The target is an AraC-type arabinose-binding/dimerisation domain-containing protein from a Sphingobacteriaceae bacterium.

Target sequence, possibly one domain of the protein: MNRVFMKTHLLGMPFSAVIHRFKDIEQGDAHDHPFAFTSTILHGGYIEQIFSITEEGHWHTETVHRKPGDTFRVEATCIHKIIGLPNGECYTIILPEVKVREPHFWRFNEQGISCRVWSKRIFKPYQPAVSPANQQVR

Starting binder, a nanobody (VHH) numbered sequentially along its chain: DVQLVESGGGVVQPGGSLRLSCVASGYSVDSVDSGWYRQAPGKEREKVAHINIDGNTKYADSAKGRFTISRDESKNTVYLQMNSLRPEDTAAYYCRADDWMEFDDYWGQGTLVTVSS

Predicted complex (target, then binder):
Amino acid sequence: MNRVFMKTHLLGMPFSAVIHRFKDIEQGDAHDHPFAFTSTILHGGYIEQIFSITEEGHWHTETVHRKPGDTFRVEATCIHKIIGLPNGECYTIILPEVKVREPHFWRFNEQGISCRVWSKRIFKPYQPAVSPANQQVR
Amino acid sequence: DVQLVESGGGVVQPGGSLRLSCVASGYSVDSVDSGWYRQAPGKEREKVAHINIDGNTKYADSAKGRFTISRDESKNTVYLQMNSLRPEDTAAYYCRADDWMEFDDYWGQGTLVTVSS
Repeated sequence: MNRVFMKTHLLGMPFSAVIHRFKDIEQGDAHDHPFAFTSTILHGGYIEQIFSITEEGHWHTETVHRKPGDTFRVEATCIHKIIGLPNGECYTIILPEVKVREPHFWRFNEQGISCRVWSKRIFKPYQPAVSPANQQVR
Repeated sequence: DVQLVESGGGVVQPGGSLRLSCVASGYSVDSVDSGWYRQAPGKEREKVAHINIDGNTKYADSAKGRFTISRDESKNTVYLQMNSLRPEDTAAYYCRADDWMEFDDYWGQGTLVTVSS
């Protein structure tokens, strides 16, 4: 197994901390999260691809390099995948917030955007909702 | 509600074969890592086989070449094919799912395999 995690209950904290070690990039689909979390890179670092969906239903990505010592908050709705391990492995400590949603897996290609809920197998087309502002004055 | 239910255990002669099944509900086997563990009386539970979300497999040395983990996503089921069974394979066998998104794990109730010499 190339992913290992350890839960711990830190004195005085409302949530358990998670130490997460991974040694492989993510070859499968991009994903989001059940909760927001704060991550601190302890060792190794990683390169991630973050996906954004525009109001028009298009998508784009950005590449972010996370280095030892970095601390950052990840929104539950952030869609990403790990695409690089410059030092062969990465250790993080993660402070999850309260669960607020079911996570999804995502696919982005020339035909558009599709996703599936973590508990379901089948991908379905995703379309951004039509904004009320686009329907004129409401 | 997550549930894993193992089946396929039983009594078999040395050299025989068994196929264990683990039917999952409450999650898709496409979304987790899965594994088979075993525990003989008086011994610590040990990992036997593992399949990650991308389909890559790994085996304990004692199982390599004899056991095969696989999954059937349409049936939401994980399998362990056990061939060339030996008396030392006698144990309770447990299915495990690792939910790395919530940093949690789930276990089945176990199925007993007895290889009588």

All structures and binding outcomes described here come from computational prediction, and none has been measured.

Are the binder mutations G26->M, S31->M and E102->L, taken together, favourable or unfavourable for binding?

Prediction: Strongly unfavourable, so the starting design remains the baseline, the best design so far. In CDR1, G26 only grazes target W118, while S31 rests on target F105 and W118 and hydrogen-bonds to R116 and the W118 backbone. E102 in CDR3 forms a salt bridge with target K99. Methionine and leucine cannot supply these polar side-chain interactions, a plausible cost, but the variant has no reliable placement to inspect.

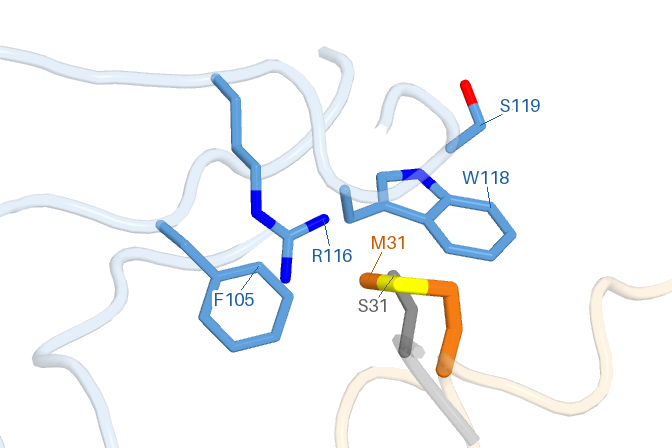
S31->M near target F105, R116, W118 and S119, with the old side chain gray, the new one orange and target residues blue. In every panel, a dashed line is a polar contact in that particular model; the text counts only contacts that most of the models share.

Which direction does binding move with Y27->S and F103->V?

Prediction: Sharply downward, and the baseline stays. Y27 in CDR1 leans on target W118, and F103 in CDR3 sits among hydrophobic target residues F5, V18, F35 and I94. Replacing both rings with small side chains probably removes too much buried surface, though the new binding geometry is uncertain.

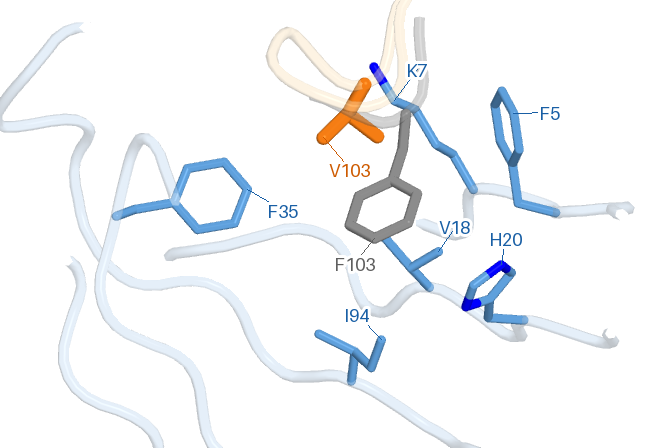
F103->V, laid onto the earlier pose, with target F5, V18, F35 and I94.

Could you say whether D98->Y with F103->I is a favourable change?

Prediction: No, it is very unfavourable and is dropped. D98 in CDR3 has no lasting target contact. Isoleucine keeps position 103 hydrophobic but may fill the site less well than a flat ring. With no dependable pose and both mutations present, the cause remains open.

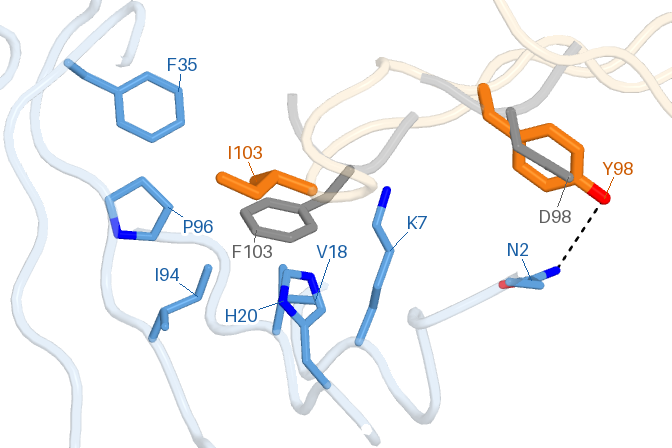
F103->I and D98->Y with target K7, V18, F35 and I94.

Is D99->S in CDR3 favourable or unfavourable?

Prediction: Favourable, and it enters the baseline. D99 lies against target W118, whereas serine only brushes W118 and F5. Binder V2 now reaches W118, binder S28 bonds to it backbone to backbone, and binder D30 pairs with target R121. Removing a charge beside the tryptophan may let CDR1 settle, outweighing the lost links from binder E102 to target K99 and binder F103 to target K7.

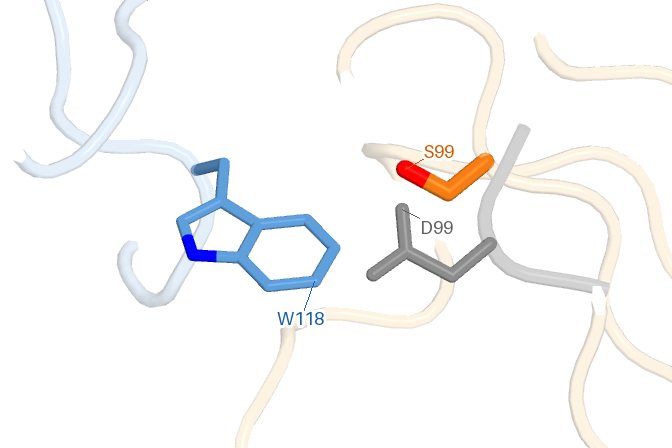
D99->S beside target W118.

Which way does S28->T in CDR1 move binding?

Prediction: Downward, so serine stays. Threonine keeps the backbone bond to target W118, adds a hydrogen bond to R116 and extends its packing from S119 to K120 and R121. Binder D30, however, loses its backbone bond to target R116. The contacts do not clearly explain the decline.

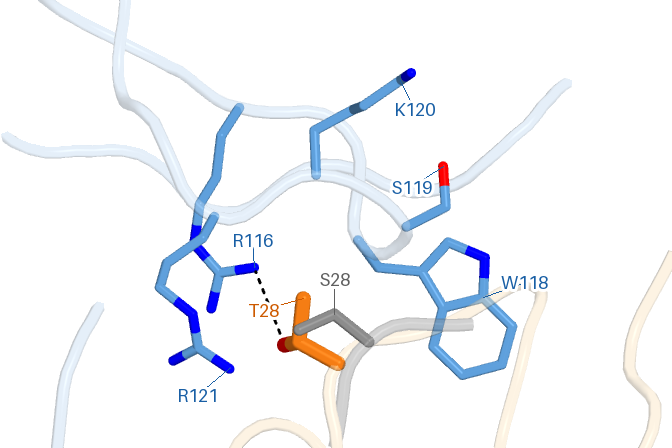
S28->T with target R116, W118, S119, K120 and R121.

Would Y27->L be a favourable change?

Prediction: No, it is unfavourable and is not kept. Leucine still touches target W118, but neighbouring binder S28 loses its backbone bond to that residue. Tyrosine's broad ring may position CDR1 better than a branched side chain does.

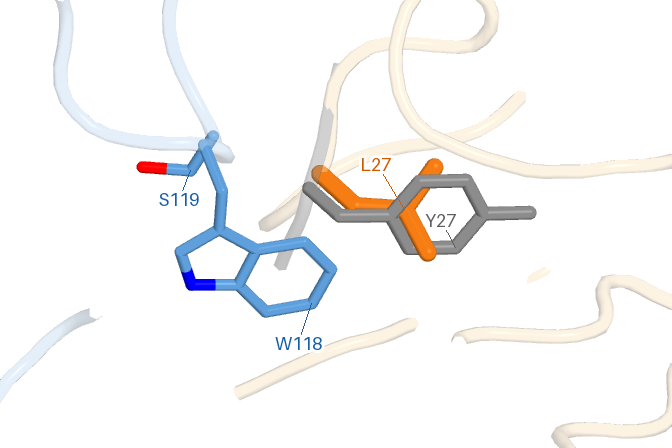
Y27->L beside target W118 and S119.

Is V32->D in CDR1 favourable or unfavourable?

Prediction: Strongly unfavourable, and the baseline is unchanged. Valine makes only glancing contact with target W118, yet with aspartate no convincing complex emerges. Valine may support the loop's shape, or a charge may be costly in this sheltered-looking spot beside a tryptophan.

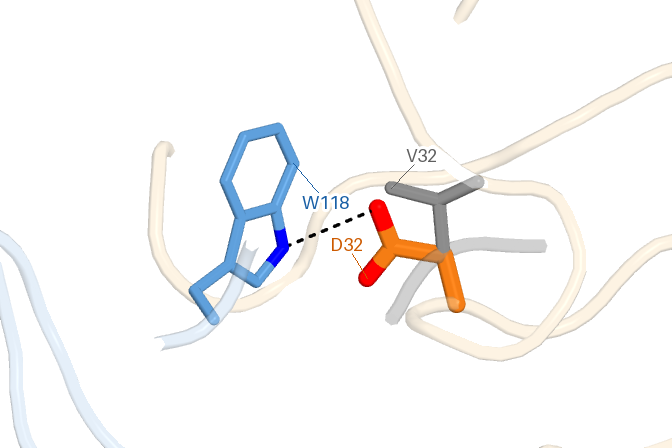
V32->D near target W118.

Where does binding go with D54->K, S99->G and E102->L?

Prediction: Far downward, so none is kept. In CDR2, lysine bonds to the backbone of target Q27, where aspartate bonds to that of G28. Glycine gives up serine's faint contacts, and leucine touches target P34 and W118 just as glutamate does. Binder D30 loses its bond to target R116, and binder F103 leaves target H33. Extra flexibility or the changed charge could contribute, but no mutation is isolated.

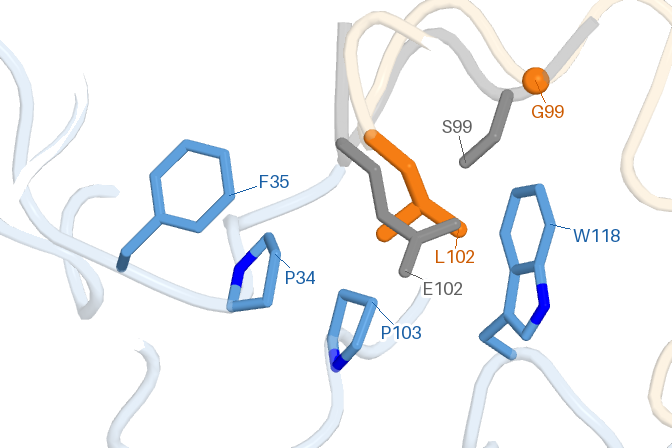
E102->L and S99->G with target P34, F35, P103 and W118.

Could you say whether Y27->F with S28->N is favourable?

Prediction: No, it is unfavourable, and the baseline holds. Phenylalanine still lies on target W118, but asparagine trades the backbone bond to W118 for contacts with target K120 and R121. Binder V2, D30 and E102 also lose contacts with target W118, R116 and P34, respectively, suggesting a looser fit.

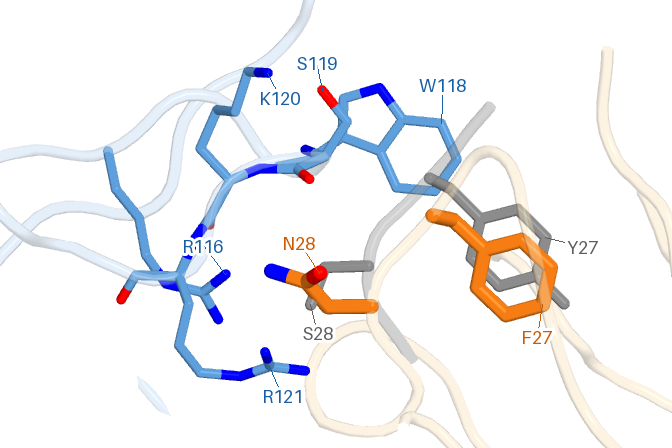
S28->N and Y27->F with target R116, W118, S119, K120 and R121.

Is M101->S in CDR3 favourable or unfavourable?

Prediction: Unfavourable, so methionine stays. Its long nonpolar side chain reaches target H31, P103, H104, F105 and W118, while serine merely skims target P34. The binder shifts, with CDR1 sliding toward target S119. Serine is probably too small and polar to fill this largely aromatic site.

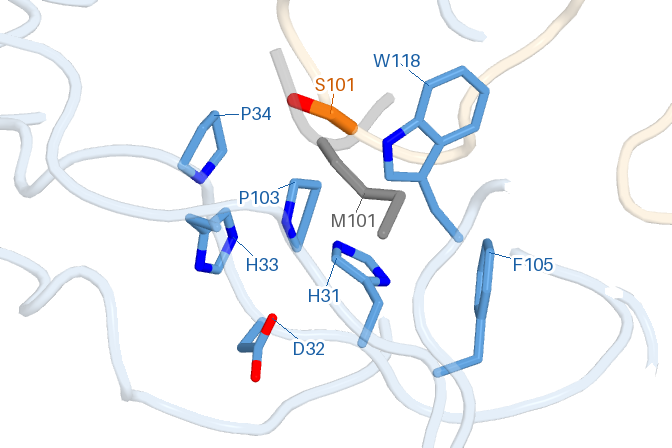
M101->S with target H31, P34, P103, F105 and W118.

Which direction does binding move with F103->R?

Prediction: Downward, and the mutation is discarded. In the baseline, F103 nestles among target F5, H33, F35, F37 and I94. Arginine retains only F35, the pose changes, and binder D30 loses its bond to target R116 and its salt bridge with R121. A charged side chain appears ill suited to this hydrophobic site.

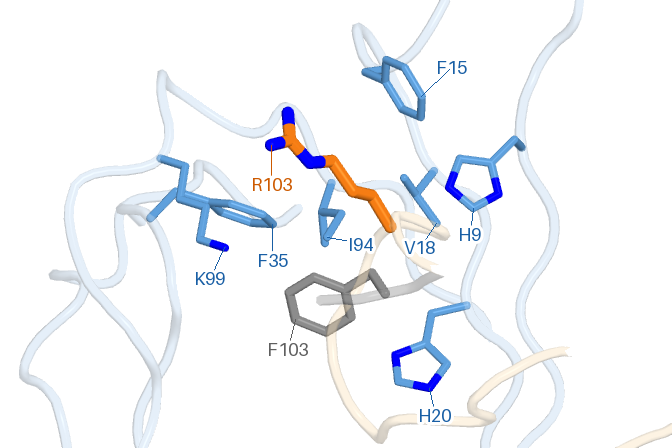
F103->R with target V18, H20, F35 and I94.

Do S28->T, W100->R and M101->L make a favourable combination?

Prediction: Yes, and all of them join the baseline. Leucine preserves most of methionine's packing, on target H31, P103, F105 and W118, and gains a backbone bond to R3. In CDR3, W100 rests on target R3 and E26, whereas arginine lightly touches Q27 and F105. The binder repositions, moving the backbone bond of its residue 28 from target W118 to S119. Since S28->T alone is unfavourable, the gain probably depends on the CDR3 mutations or on the combination.

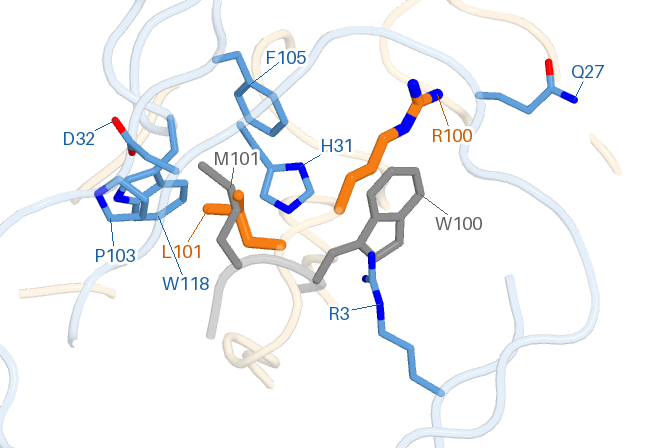
M101->L and W100->R with target R3, Q27, H31, P103, F105 and W118.

Are T28->N, S99->A and E102->I favourable or unfavourable together?

Prediction: Strongly unfavourable, so the baseline stands. E102 now hydrogen-bonds to target H20, H31, H33 and H80, which isoleucine's side chain cannot do, and it lies instead on P103 and W118. Asparagine exchanges the backbone bond to target S119 for contact with R121, while alanine, like serine, touches W118. In the altered pose binder L101 leaves target W118, so isoleucine may be competing for its site.

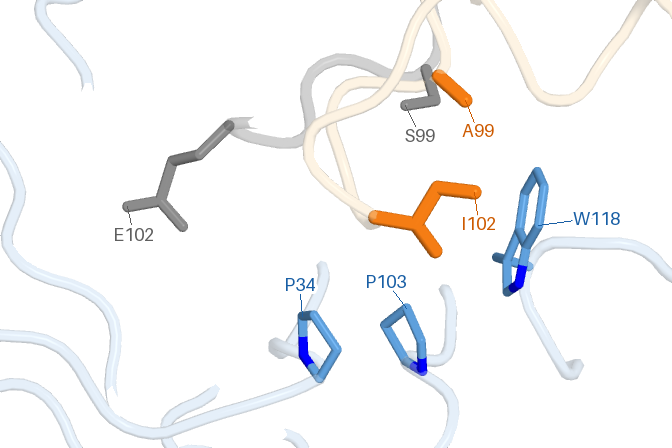
E102->I and S99->A with target P34, P103 and W118, the old binder laid onto the new pose.

Which way does binding move with D54->N and E102->D?

Prediction: Upward, and both are carried forward. D54 has no stable contact in this baseline, but asparagine, which can donate hydrogen bonds, engages the backbone of target I25 and Q27. The shorter D102 leaves the target histidines and the like-charged target E26 to lie on P34 and F35. As the pose adjusts, binder T28 bonds to target R116 and binder S31 returns to target F105. Better backbone bonding and less repulsion are both plausible, and cannot be separated here.

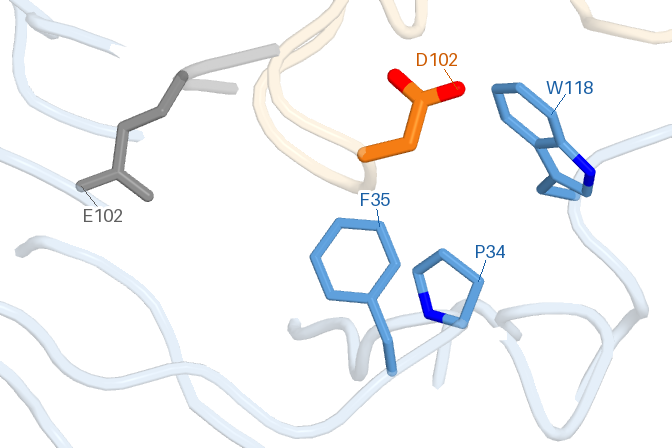
E102->D with target P34, F35 and W118, the old binder laid onto the new pose.

Could you say whether D33->N, L101->G and D102->I are favourable as a set?

Prediction: No, they are very unfavourable and are left behind. Position 33 in CDR1 gains a hydrogen bond to target E26, but glycine abandons leucine's packing. Isoleucine moves from target P34 and F35 into the vacated site by H31, P103 and F105. The binder shifts, losing bonds from its T28, N52 and N54 to target R116, D24 and I25, respectively. Filling the site from the neighbouring position seems a poor substitute.

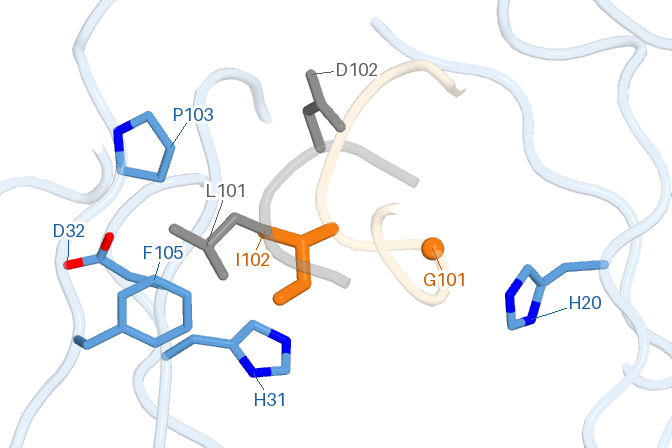
L101->G and D102->I with target H20, H31, P103 and F105, the old binder laid onto the new pose.

Is N52->A in CDR2 favourable or unfavourable?

Prediction: Unfavourable, so asparagine stays. Alanine cannot reproduce its hydrogen bond to target D24. Binder I53 also lifts off target E26, and binder N54 loses its bonds to the target I25 and Q27 backbone. N52 appears to steady CDR2 against this target loop.

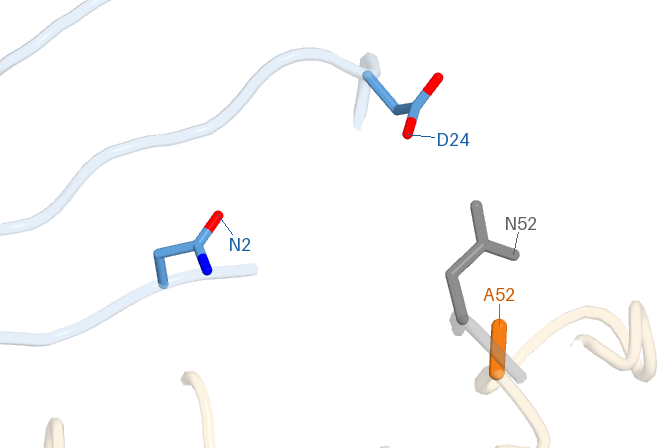
N52->A near target N2 and D24.

Which direction does binding move with D105->S in CDR3?

Prediction: Upward, and serine enters the baseline. Aspartate presses against target F5, while serine scarcely reaches it. Binder D98 keeps touching target R3 but loses their salt bridge. The contacts offer no clear reason for the gain, though removing a charge beside a nonpolar ring may help.

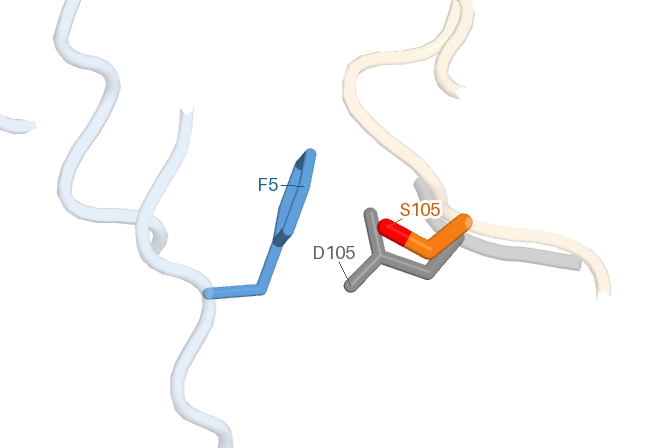
D105->S beside target F5.

Would D30->E, S99->T and D102->N be a favourable change?

Prediction: No, it is strongly unfavourable, and the baseline is retained. Glutamate keeps the salt bridge from CDR1 to target R121, threonine adds a backbone bond to target R3, and asparagine holds target P34 but loses F35. Binder D98 and D104 gain bonds to target R3, while binder D33 loses its salt bridge there and binder N52 and I53 release target D24 and E26. These conservative mutations may together pull CDR2 away from the target.

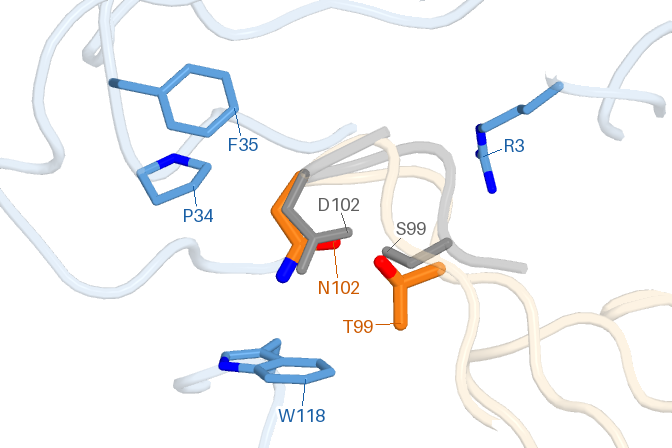
D102->N and S99->T with target R3, P34, F35 and W118.

The best design overall carries S28->T, D54->N, D99->S, W100->R, M101->L, E102->D and D105->S. It is predicted to bind far better than the starting design, with a confidently modelled interface.

Final sequence: DVQLVESGGGVVQPGGSLRLSCVASGYTVDSVDSGWYRQAPGKEREKVAHININGNTKYADSAKGRFTISRDESKNTVYLQMNSLRPEDTAAYYCRADSRLDFDSYWGQGTLVTVSS

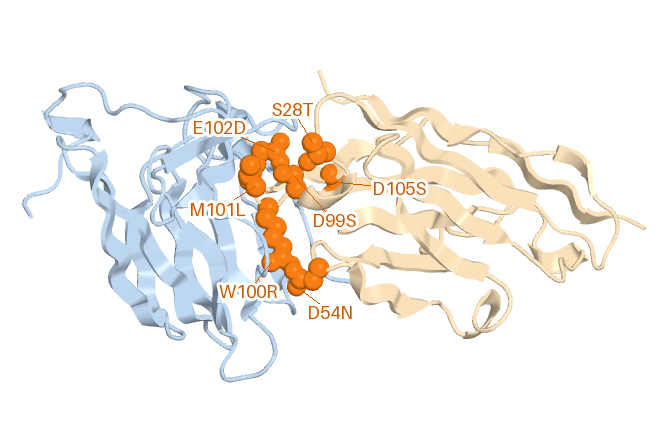
The final complex, with the target pale blue, the binder pale orange and side chains that differ from the start as orange spheres.

The predictions favour a binder that fills the target's hydrophobic sites from CDR3. Binder position 103 suits phenylalanine, set among target V18, H20, H33, F35, F37 and I94. Position 101 suits a sizeable nonpolar side chain, leucine or methionine, against target H31, P103, F105 and W118. In CDR1, tyrosine at 27 is preferred against target W118, with valine retained at 32.

Polar contacts surround this core in the final model. Binder T28 and S31 hydrogen-bond to target R116, binder D30 and D33 pair with target R121 and R3, and binder R100 pairs with target E26. Asparagines at binder 52 and 54 hold target D24 and the backbone of I25 and Q27. Of these polar positions, 52 has the clearest individual support, while threonine at 28 succeeds only in combination.

The predictions favour serine over aspartate at binder 99 and 105, near target W118 and F5, and argue against aspartate at 32, arginine at 103, very small residues at 101 and alanine at 52. They also lean toward keeping an acidic residue at 102, since every variant without one fares much worse, although each of those carries other mutations too.